A binder for this site on a bacterial nucleotidyl transferase of the AbiEii/AbiGii toxin family had to meet two kinds of chemistry at once. A cluster of aromatic side chains offered a surface to bury, while the acidic, basic and amide groups around it would need polar partners in exchange for the water they gave up. The starting design was a helical minibinder of 94 residues.

Target sequence: MNLPEKIVALHTALEGAALPHAFGGALALAWCTGQARGTIDIDINVFAGVAQTAAVFAALPGEVKRSKQDMSVAKRDGQVRLWWDRTPVDLFFNTTGFHADAAMRTRWESFAGQRIPFLSCNDIAVFKAFFNRTKDWADLEEMFAAGTLDLSKVTAVLIEYLGVDDERIEKLQGLARQR

Starting binder sequence: RRRRRSLESMFDSLAFQLYNSLRYFRRSFDDGEDSEELFEELRRDYREYRRIYRAYRRRYGRDRRSDDADSERIREQLRQIRSKLEALRELARR

Predicted structure:
């Protein structure tokens, strides 16, 4: 099973179990920059608390390996890496107010002939600015140039969580000054 | 309306920073970019945060009021965890 087929199967399984979710990572970024990116990882934000970890694990396709240790890690950390053959499947549960709020902003886009949910471009931008790597800022510049960011909203979210004096706030504001 | 940050706001801020730092470092560790020691220290800080948060919720539940001494003790615990996180991020040099 190739990567697009795994993504569709994961979506179908989670939707069939009535588990709200959205794909993130490089896959989600492609819609925000208009440029495809190579990836081997599948990032899934499951909009459920860690108390529902067992229900989420039960819903996943049988090919996704999941041990008792994986269950313990997911309940403890609110996040876990699982494996579908050689494909990492990273799950992120609702453990913060930001993540719960992101559920309300998901975007449904065409993928492999189906409509599947992705994180919003603004929420992807929040994560990238928080991570603060050189490659993340390159991605943010591409998103800004593509017109897919509401810079005021992204900045306000980061001020709420990081404070107005954080260097990442200045760097975000700098995107608008570079025309 | 508030003259200083509420305990709920402090918990939310720290949860965001710890959880997403763990998300970041998990990827970096799996890719071999950061040491196992940094990742495990962050994991311990996140577990400590969650123990404090759970205790806070059990004691106060939906009642958002705590006495001034207990509130200040909790604020100090949260400041200590945030200080450790900031030190970890500086050590990772990002």
């Amino acid at each position: 099973m190739n990567l697009p087929e795994k993504i569709v199967a994961l979506h179908t399984a989670l939707e069939g179990a009535a588990l709200p979710h959205a794909f993130g990572g490089a896959l989600a970024l492609a819609w925000c920059t208009g440029q495809a990116r190579g990836t081997i990882d599948i990032d899934i934000n499951v909009f459920a608390g860690v108390a529902q970890t067992a229900a989420v694990f039960a819903a996943l396709p049988g090919e996704v390996k999941r041990s008792k240790q994986d269950m313990s890690v997911a309940k403890r950390d609110g996040q876990v890496r699982l494996w579908w053959d050689r494909t990492p499947v990273d799950l992120f549960f609702n453990t913060t107010g930001f993540h719960a709020d992101a559920a309300m902003r998901t975007r449904w886009e065409s993928f492999a002939g189906q409509r599947i949910p992705f994180l919003s471009c603004n929420d992807i931008a929040v994560f990238k600015a928080f991570f603060n790597r050189t490659k993340d800022w390159a991605d943010l510049e591409e998103m800004f140039a593509a017109g897919t960011l509401d810079l005021s909203k992204v900045t306000a979210v980061l001020i709420e969580y990081l404070g107005v004096d954080d260097e990442r706030i200045e760097k975000l504001q700098g995107l608008a000054r570079q025309r | 309306r508030r003259r200083r940050r509420s305990l709920e706001s402090m918990f939310d801020s720290l949860a965001f920073q710890l959880y997403n730092s763990l998300r970041y470092f998990r990827r970096s560790f799996d890719d071999g970019e950061d040491s196992e020691e940094l990742f495990e220290e962050l994991r311990r800080d996140y577990r400590e945060y969650r123990r404090i948060y759970r205790a806070y919720r059990r004691r106060y539940g939906r009642d958002r009021r705590s006495d001034d001494a207990d509130s200040e003790r909790i604020r100090e615990q949260l400041r200590q965890i945030r200080s450790k996180l900031e030190a970890l991020r500086e050590l990772a040099r990002r």

All structures and outcomes were computed, with each effect resting on how a predicted interface was rated and none on measurement. Each mutant was compared with the parent sequence, meaning the best design up to that point.

Ser21→His/Arg43→Met/Arg89→Val gave a large predicted loss. His21 rested against target Phe130, and Val89 removed a positive charge from beside target Arg168. Met43, in the second helix, still lay against target Asp77 but could not form arginine's salt bridge. Binder Arg47 took up that pairing, so the contacts gave no clear cause for the loss.

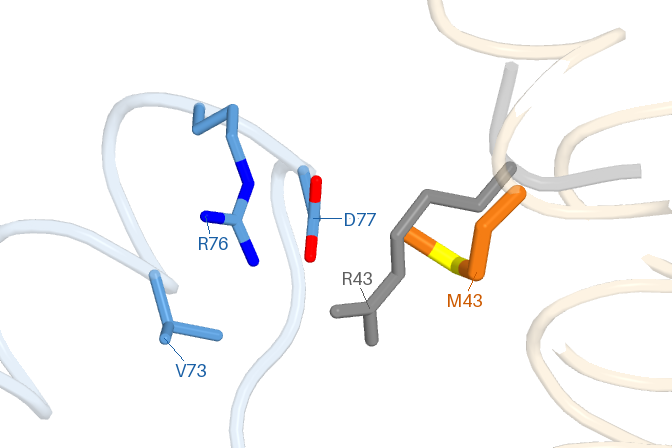
Arg43→Met beside target Val73, Arg76 and Asp77, with the old side chain gray, the new one orange and target residues blue. Only one of the repeated predictions is pictured each time, with dashes for its possible hydrogen bonds; the discussion ignores those that don't recur across predictions.

Glu48→Tyr came out ahead in the prediction and became the parent sequence. Neither side chain at this second-helix position made steady contact with the target, suggesting an indirect effect. The binder shifted: its Asp12 gained a hydrogen bond to the backbone of target Gly97, and its Arg23 settled against target Phe131 while losing a hydrogen bond to target Asn45.

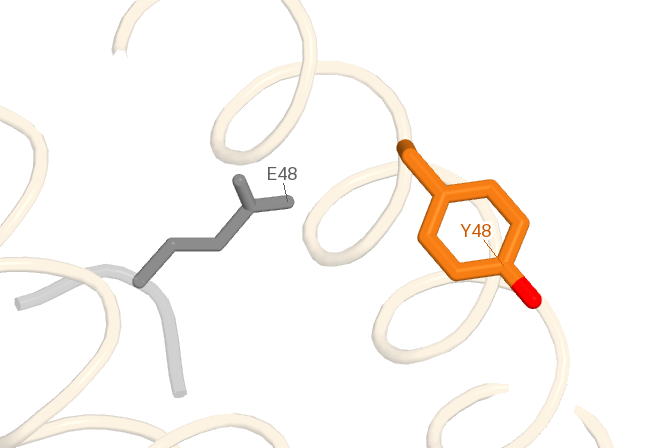
Glu48→Tyr, with the old binder laid onto the new pose and no target residue near enough to draw.

With Asp12→Arg, predicted binding was reduced. This first-helix position exchanged its hydrogen bond to the backbone of target Gly97 for a salt bridge with target Glu160. An exposed ion pair on a long, flexible side chain may have been worth less than the short backbone contact.

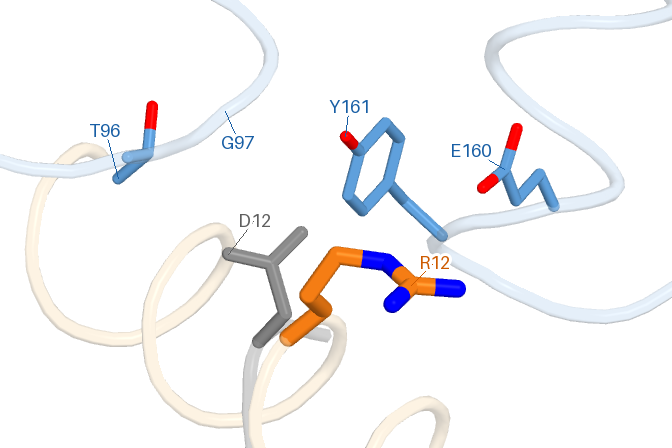
Asp12→Arg with target Thr96, Gly97, Glu160 and Tyr161.

Tyr19→Ser/Leu22→Arg/Lys84→Glu fell far behind in the prediction. Tyr19 had lain among target Gln79, Phe92, Thr95 and His99, hydrogen bonding to the backbones of target Gly78 and Phe93; serine offered only a hydrogen bond to Thr95. Arg22 paired with target Asp77 but approached the like charge of target Arg76, and Glu84 lost lysine's contacts with both. The missing ring was a plausible, though unisolated, cause.

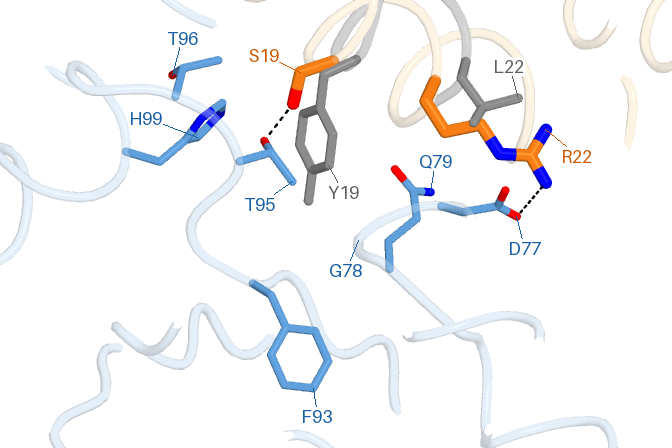
Tyr19→Ser and Leu22→Arg with target residues including Asp77, Gln79, Thr95 and His99.

The Tyr24→Trp mutant was predicted to bind more weakly. Tryptophan lay against target Phe131 and Arg133 as tyrosine had, but the binder moved, and its Asp12 lost the bond to target Gly97. The larger ring may have been accommodated at the expense of the fit elsewhere.

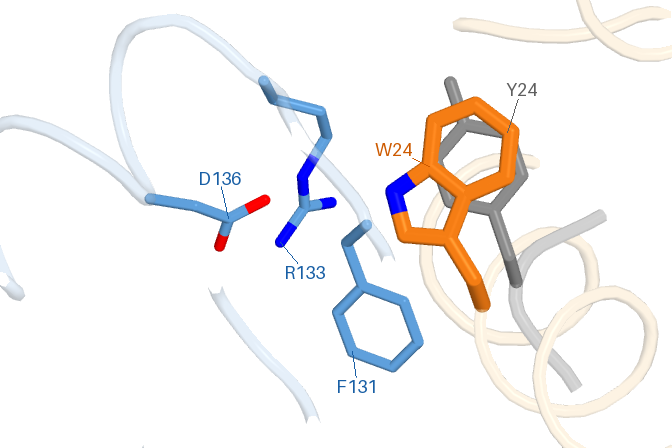
Tyr24→Trp with target Phe131, Arg133 and Asp136.

Arg23→Tyr caused a large predicted loss, and the binder could no longer be placed reliably. Arg23 had rested against target Phe92 and Phe131, with a backbone-mediated hydrogen bond to target Gln79. A long, flexible cation presumably suited these aromatic neighbours better than a rigid ring did.

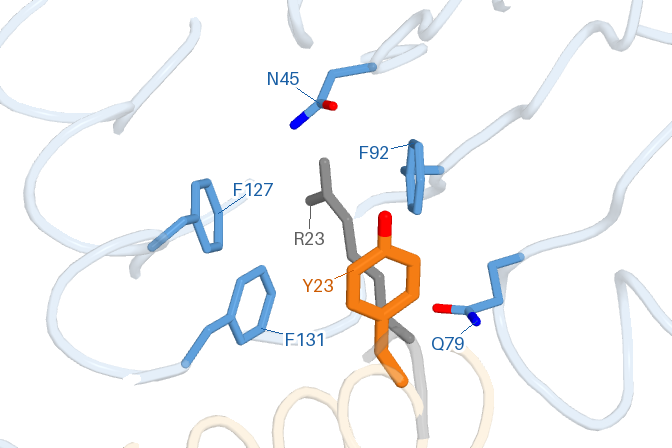
Arg23→Tyr with target Asn45, Gln79, Phe92, Phe127 and Phe131.

For Asp12→Gln/Gln17→Val/Ser83→Glu, predicted binding was greatly reduced. Gln12 only grazed target Gly97, and Val17 kept target Phe130 but no longer reached target Leu162. In the third helix, Glu83 gave up serine's hydrogen bond to the backbone of target Arg76. With nothing new formed at these positions, the cost could not be assigned to any one.

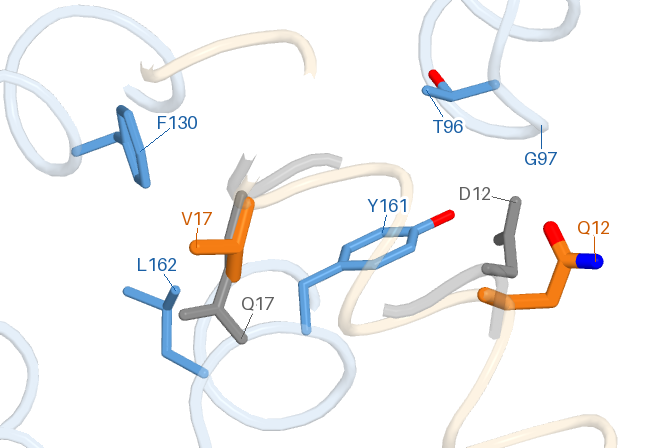
Gln17→Val and Asp12→Gln with target residues including Gly97, Phe130 and Leu162.

Tyr19→Phe/Arg27→Gly/Ser83→Met was predicted to bind much more weakly. Lacking a hydroxyl, Phe19 lost the bonds to target Gly78 and Phe93 and lay against target Asp77 and Thr95. Gly27 abolished salt bridges with target Asp41, Asp43 and Asp90, and may also have loosened the first helix. Met83 found no steady partner.

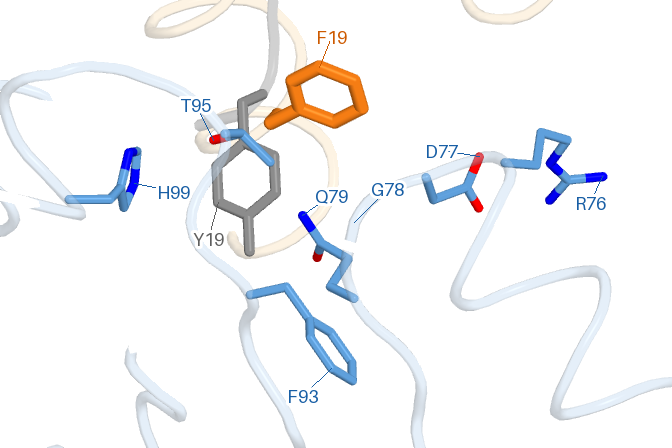
Tyr19→Phe with target residues including Asp77, Gly78, Phe93 and Thr95.

Phe16→Val/Gln17→Met/Arg27→Lys came out far behind in the prediction, with no dependable placement on the target. Phe16 had occupied a hydrophobic pocket formed by target Phe98, Val126, Phe130 and Tyr161, which valine was probably too small to fill. Met17 removed an amide and Lys27 kept only the charge of arginine, so either could also have contributed.

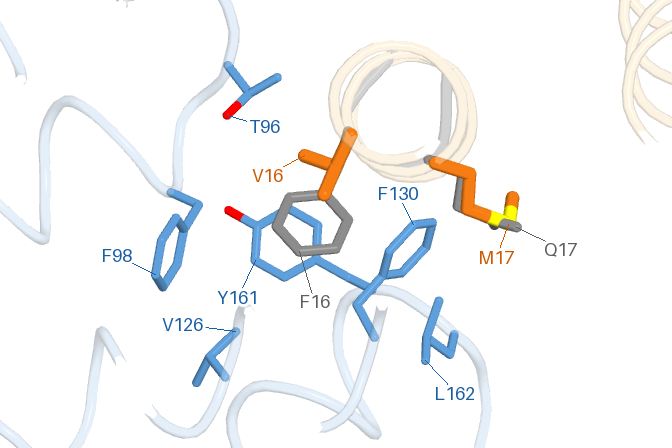
Phe16→Val and Gln17→Met, laid onto the earlier design's pose, with target residues including Phe98, Val126, Phe130 and Tyr161.

Asp12→Tyr/Arg27→Tyr/Lys84→Ser produced a large predicted loss despite making new contacts. Tyr12 hydrogen bonded to target Glu160 and Tyr161 in place of Gly97. Tyr27 replaced salt bridges with a neutral hydrogen bond to target Asp43 and packing against target Phe92, while Ser84 lost touch with target Arg76 and Asp77. The added rings apparently did not repay the lost polar interactions.

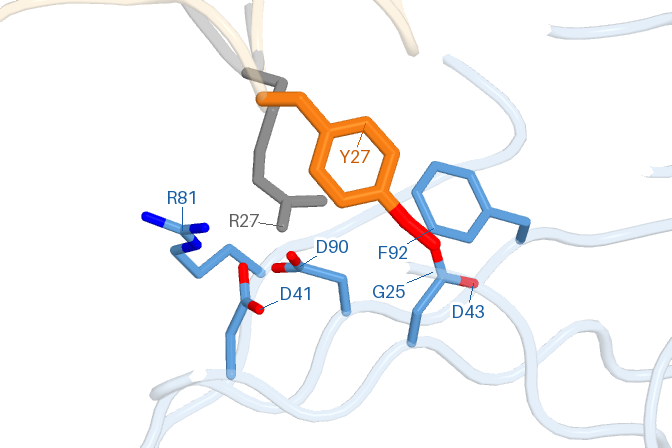
Arg27→Tyr with target residues including Asp41, Asp43, Asp90 and Phe92.

Phe16→Met sharply reduced predicted binding. Methionine still touched target Phe98 and Phe130, but moved from target Val126 and Tyr161 toward Thr96 and Phe127, and the binder shifted. This single mutation suggested that the pocket needed the shape of an aromatic ring as well as hydrophobicity.

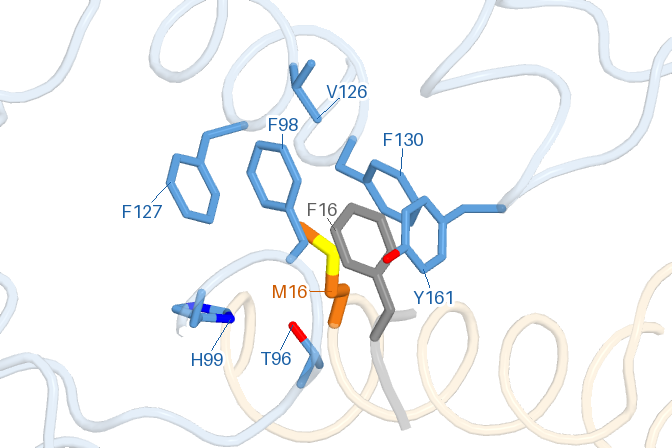
Phe16→Met with target residues including Phe98, Val126, Phe127, Phe130 and Tyr161.

Asp31→Thr/Glu33→Asp/Lys84→Arg came out behind in the prediction. Thr31 removed a like charge near target Asp41, and Asp33, in a loop, gave up only a glancing contact with target Arg133. Arg84, although still positive, failed to keep lysine's contacts with target Arg76 and Asp77 in the shifted complex, so charge alone seemed not to reproduce them.

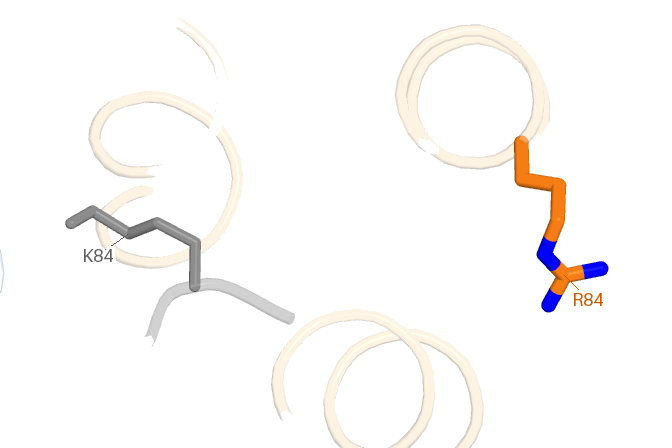
Lys84→Arg, with the old binder laid onto the new pose and no target residue near enough to draw.

Asp30→Asn/Asp31→Glu/Ser83→Pro led to a large predicted loss and a different binding arrangement. Neutral Asn30 lost the salt bridge to target Arg81, and neither Glu31 nor Pro83 held a steady contact. Proline, which cannot donate a backbone hydrogen bond, may also have distorted the third helix.

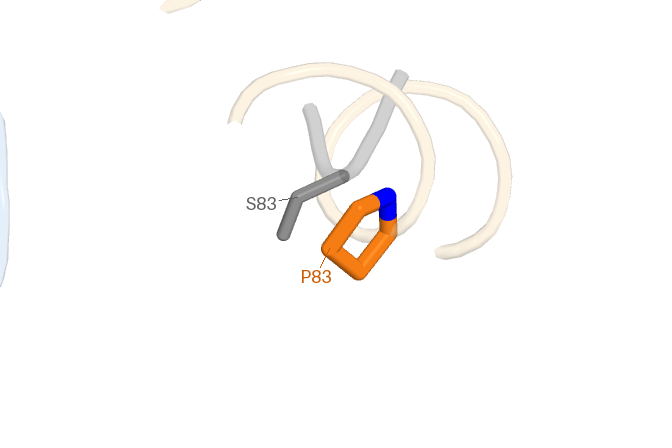
Ser83→Pro, with the old binder laid onto the new pose and no target residue near enough to draw.

Tyr49→Gln was predicted to bind far more weakly. Tyrosine had only brushed target Phe130 and glutamine made no steady contact, too small a difference to explain the result. However, binder Phe16 and Gln17 lost their packing against target Tyr161 and Leu162, respectively, hinting that this second-helix ring supported the first helix.

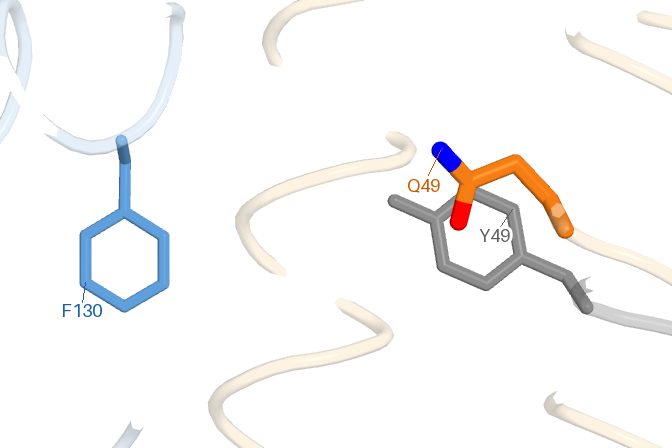
Tyr49→Gln beside target Phe130.

Under Glu33→Met/Tyr49→Arg/Gln80→Leu, predicted binding was again greatly reduced. Met33 and Arg49 remained in marginal contact with target Arg133 and Phe130, and Leu80 lost a faint contact with target Val50. These changes explained little, although the outcome was consistent with a structural role for Tyr49.

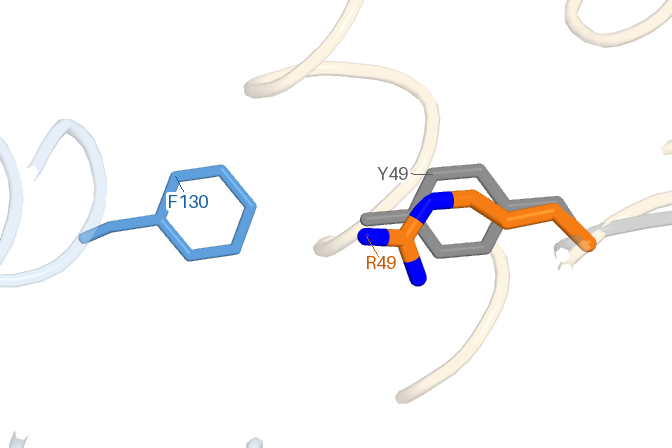
Tyr49→Arg beside target Phe130.

Gln17→Asn/Tyr19→His/Ser83→Gly gave a predicted gain and became the parent sequence. Asn17 kept target Phe130 and exchanged packing against target Leu162 for a hydrogen bond to the backbone of target Tyr161. His19 lost tyrosine's bonds to target Gly78 and Phe93 but hydrogen bonded to target Gln79 and His99, while still lying against target Phe92. Unlike serine or phenylalanine, it was both a ring and polar. Gly83 merely grazed target Arg76 and Asp77, showing that serine's hydrogen bond was dispensable here. Elsewhere, binder Arg23 paired with target Asp43, Gln80 packed against target Val50, and Lys84 bonded to target Thr95. No single mutation could be credited.

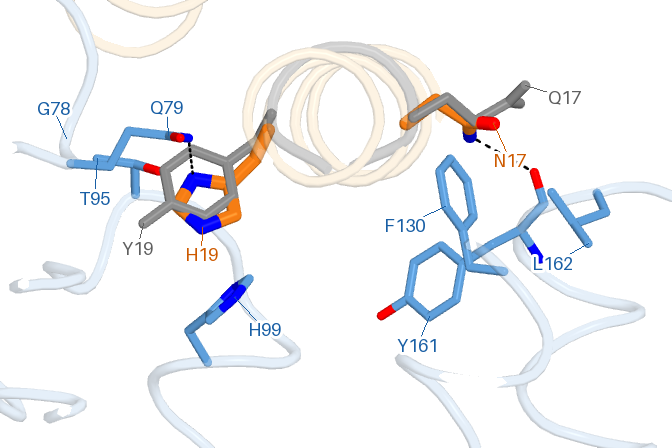
Tyr19→His and Gln17→Asn with target residues including Gln79, His99, Phe130 and Tyr161.

The best design overall thus carried Gln17→Asn/Tyr19→His/Glu48→Tyr/Ser83→Gly. It came out ahead of the starting design in the prediction, and its interface was modelled with confidence.

Final binder sequence: RRRRRSLESMFDSLAFNLHNSLRYFRRSFDDGEDSEELFEELRRDYRYYRRIYRAYRRRYGRDRRSDDADSERIREQLRQIRGKLEALRELARR

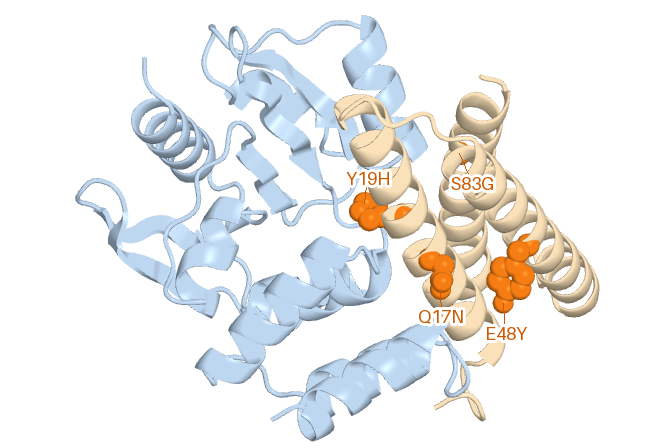
The final complex, with the target pale blue, the binder pale orange and side chains that differ from the start as orange spheres.

The predictions favored an interface carried by the binder's first helix. Single mutations supported phenylalanine at 16 in the target's hydrophobic pocket, arginine at 23 against target Phe92 and Phe131, tyrosine at 24 and aspartate at 12, together with tyrosines at 48 and 49 in the second helix. Combined mutations pointed less firmly to a short amide at 17, a hydrogen-bonding ring at 19, an acid at 30 facing target Arg81, a small residue at 83 and lysine at 84. Every mutant that replaced Arg27 also fell behind, although that residue was not among the final contacts. The predictions disfavored non-aromatic residues at 16 or 49, a ring at 23, a bulkier ring at 24, and longer side chains at 12, even when these made new contacts.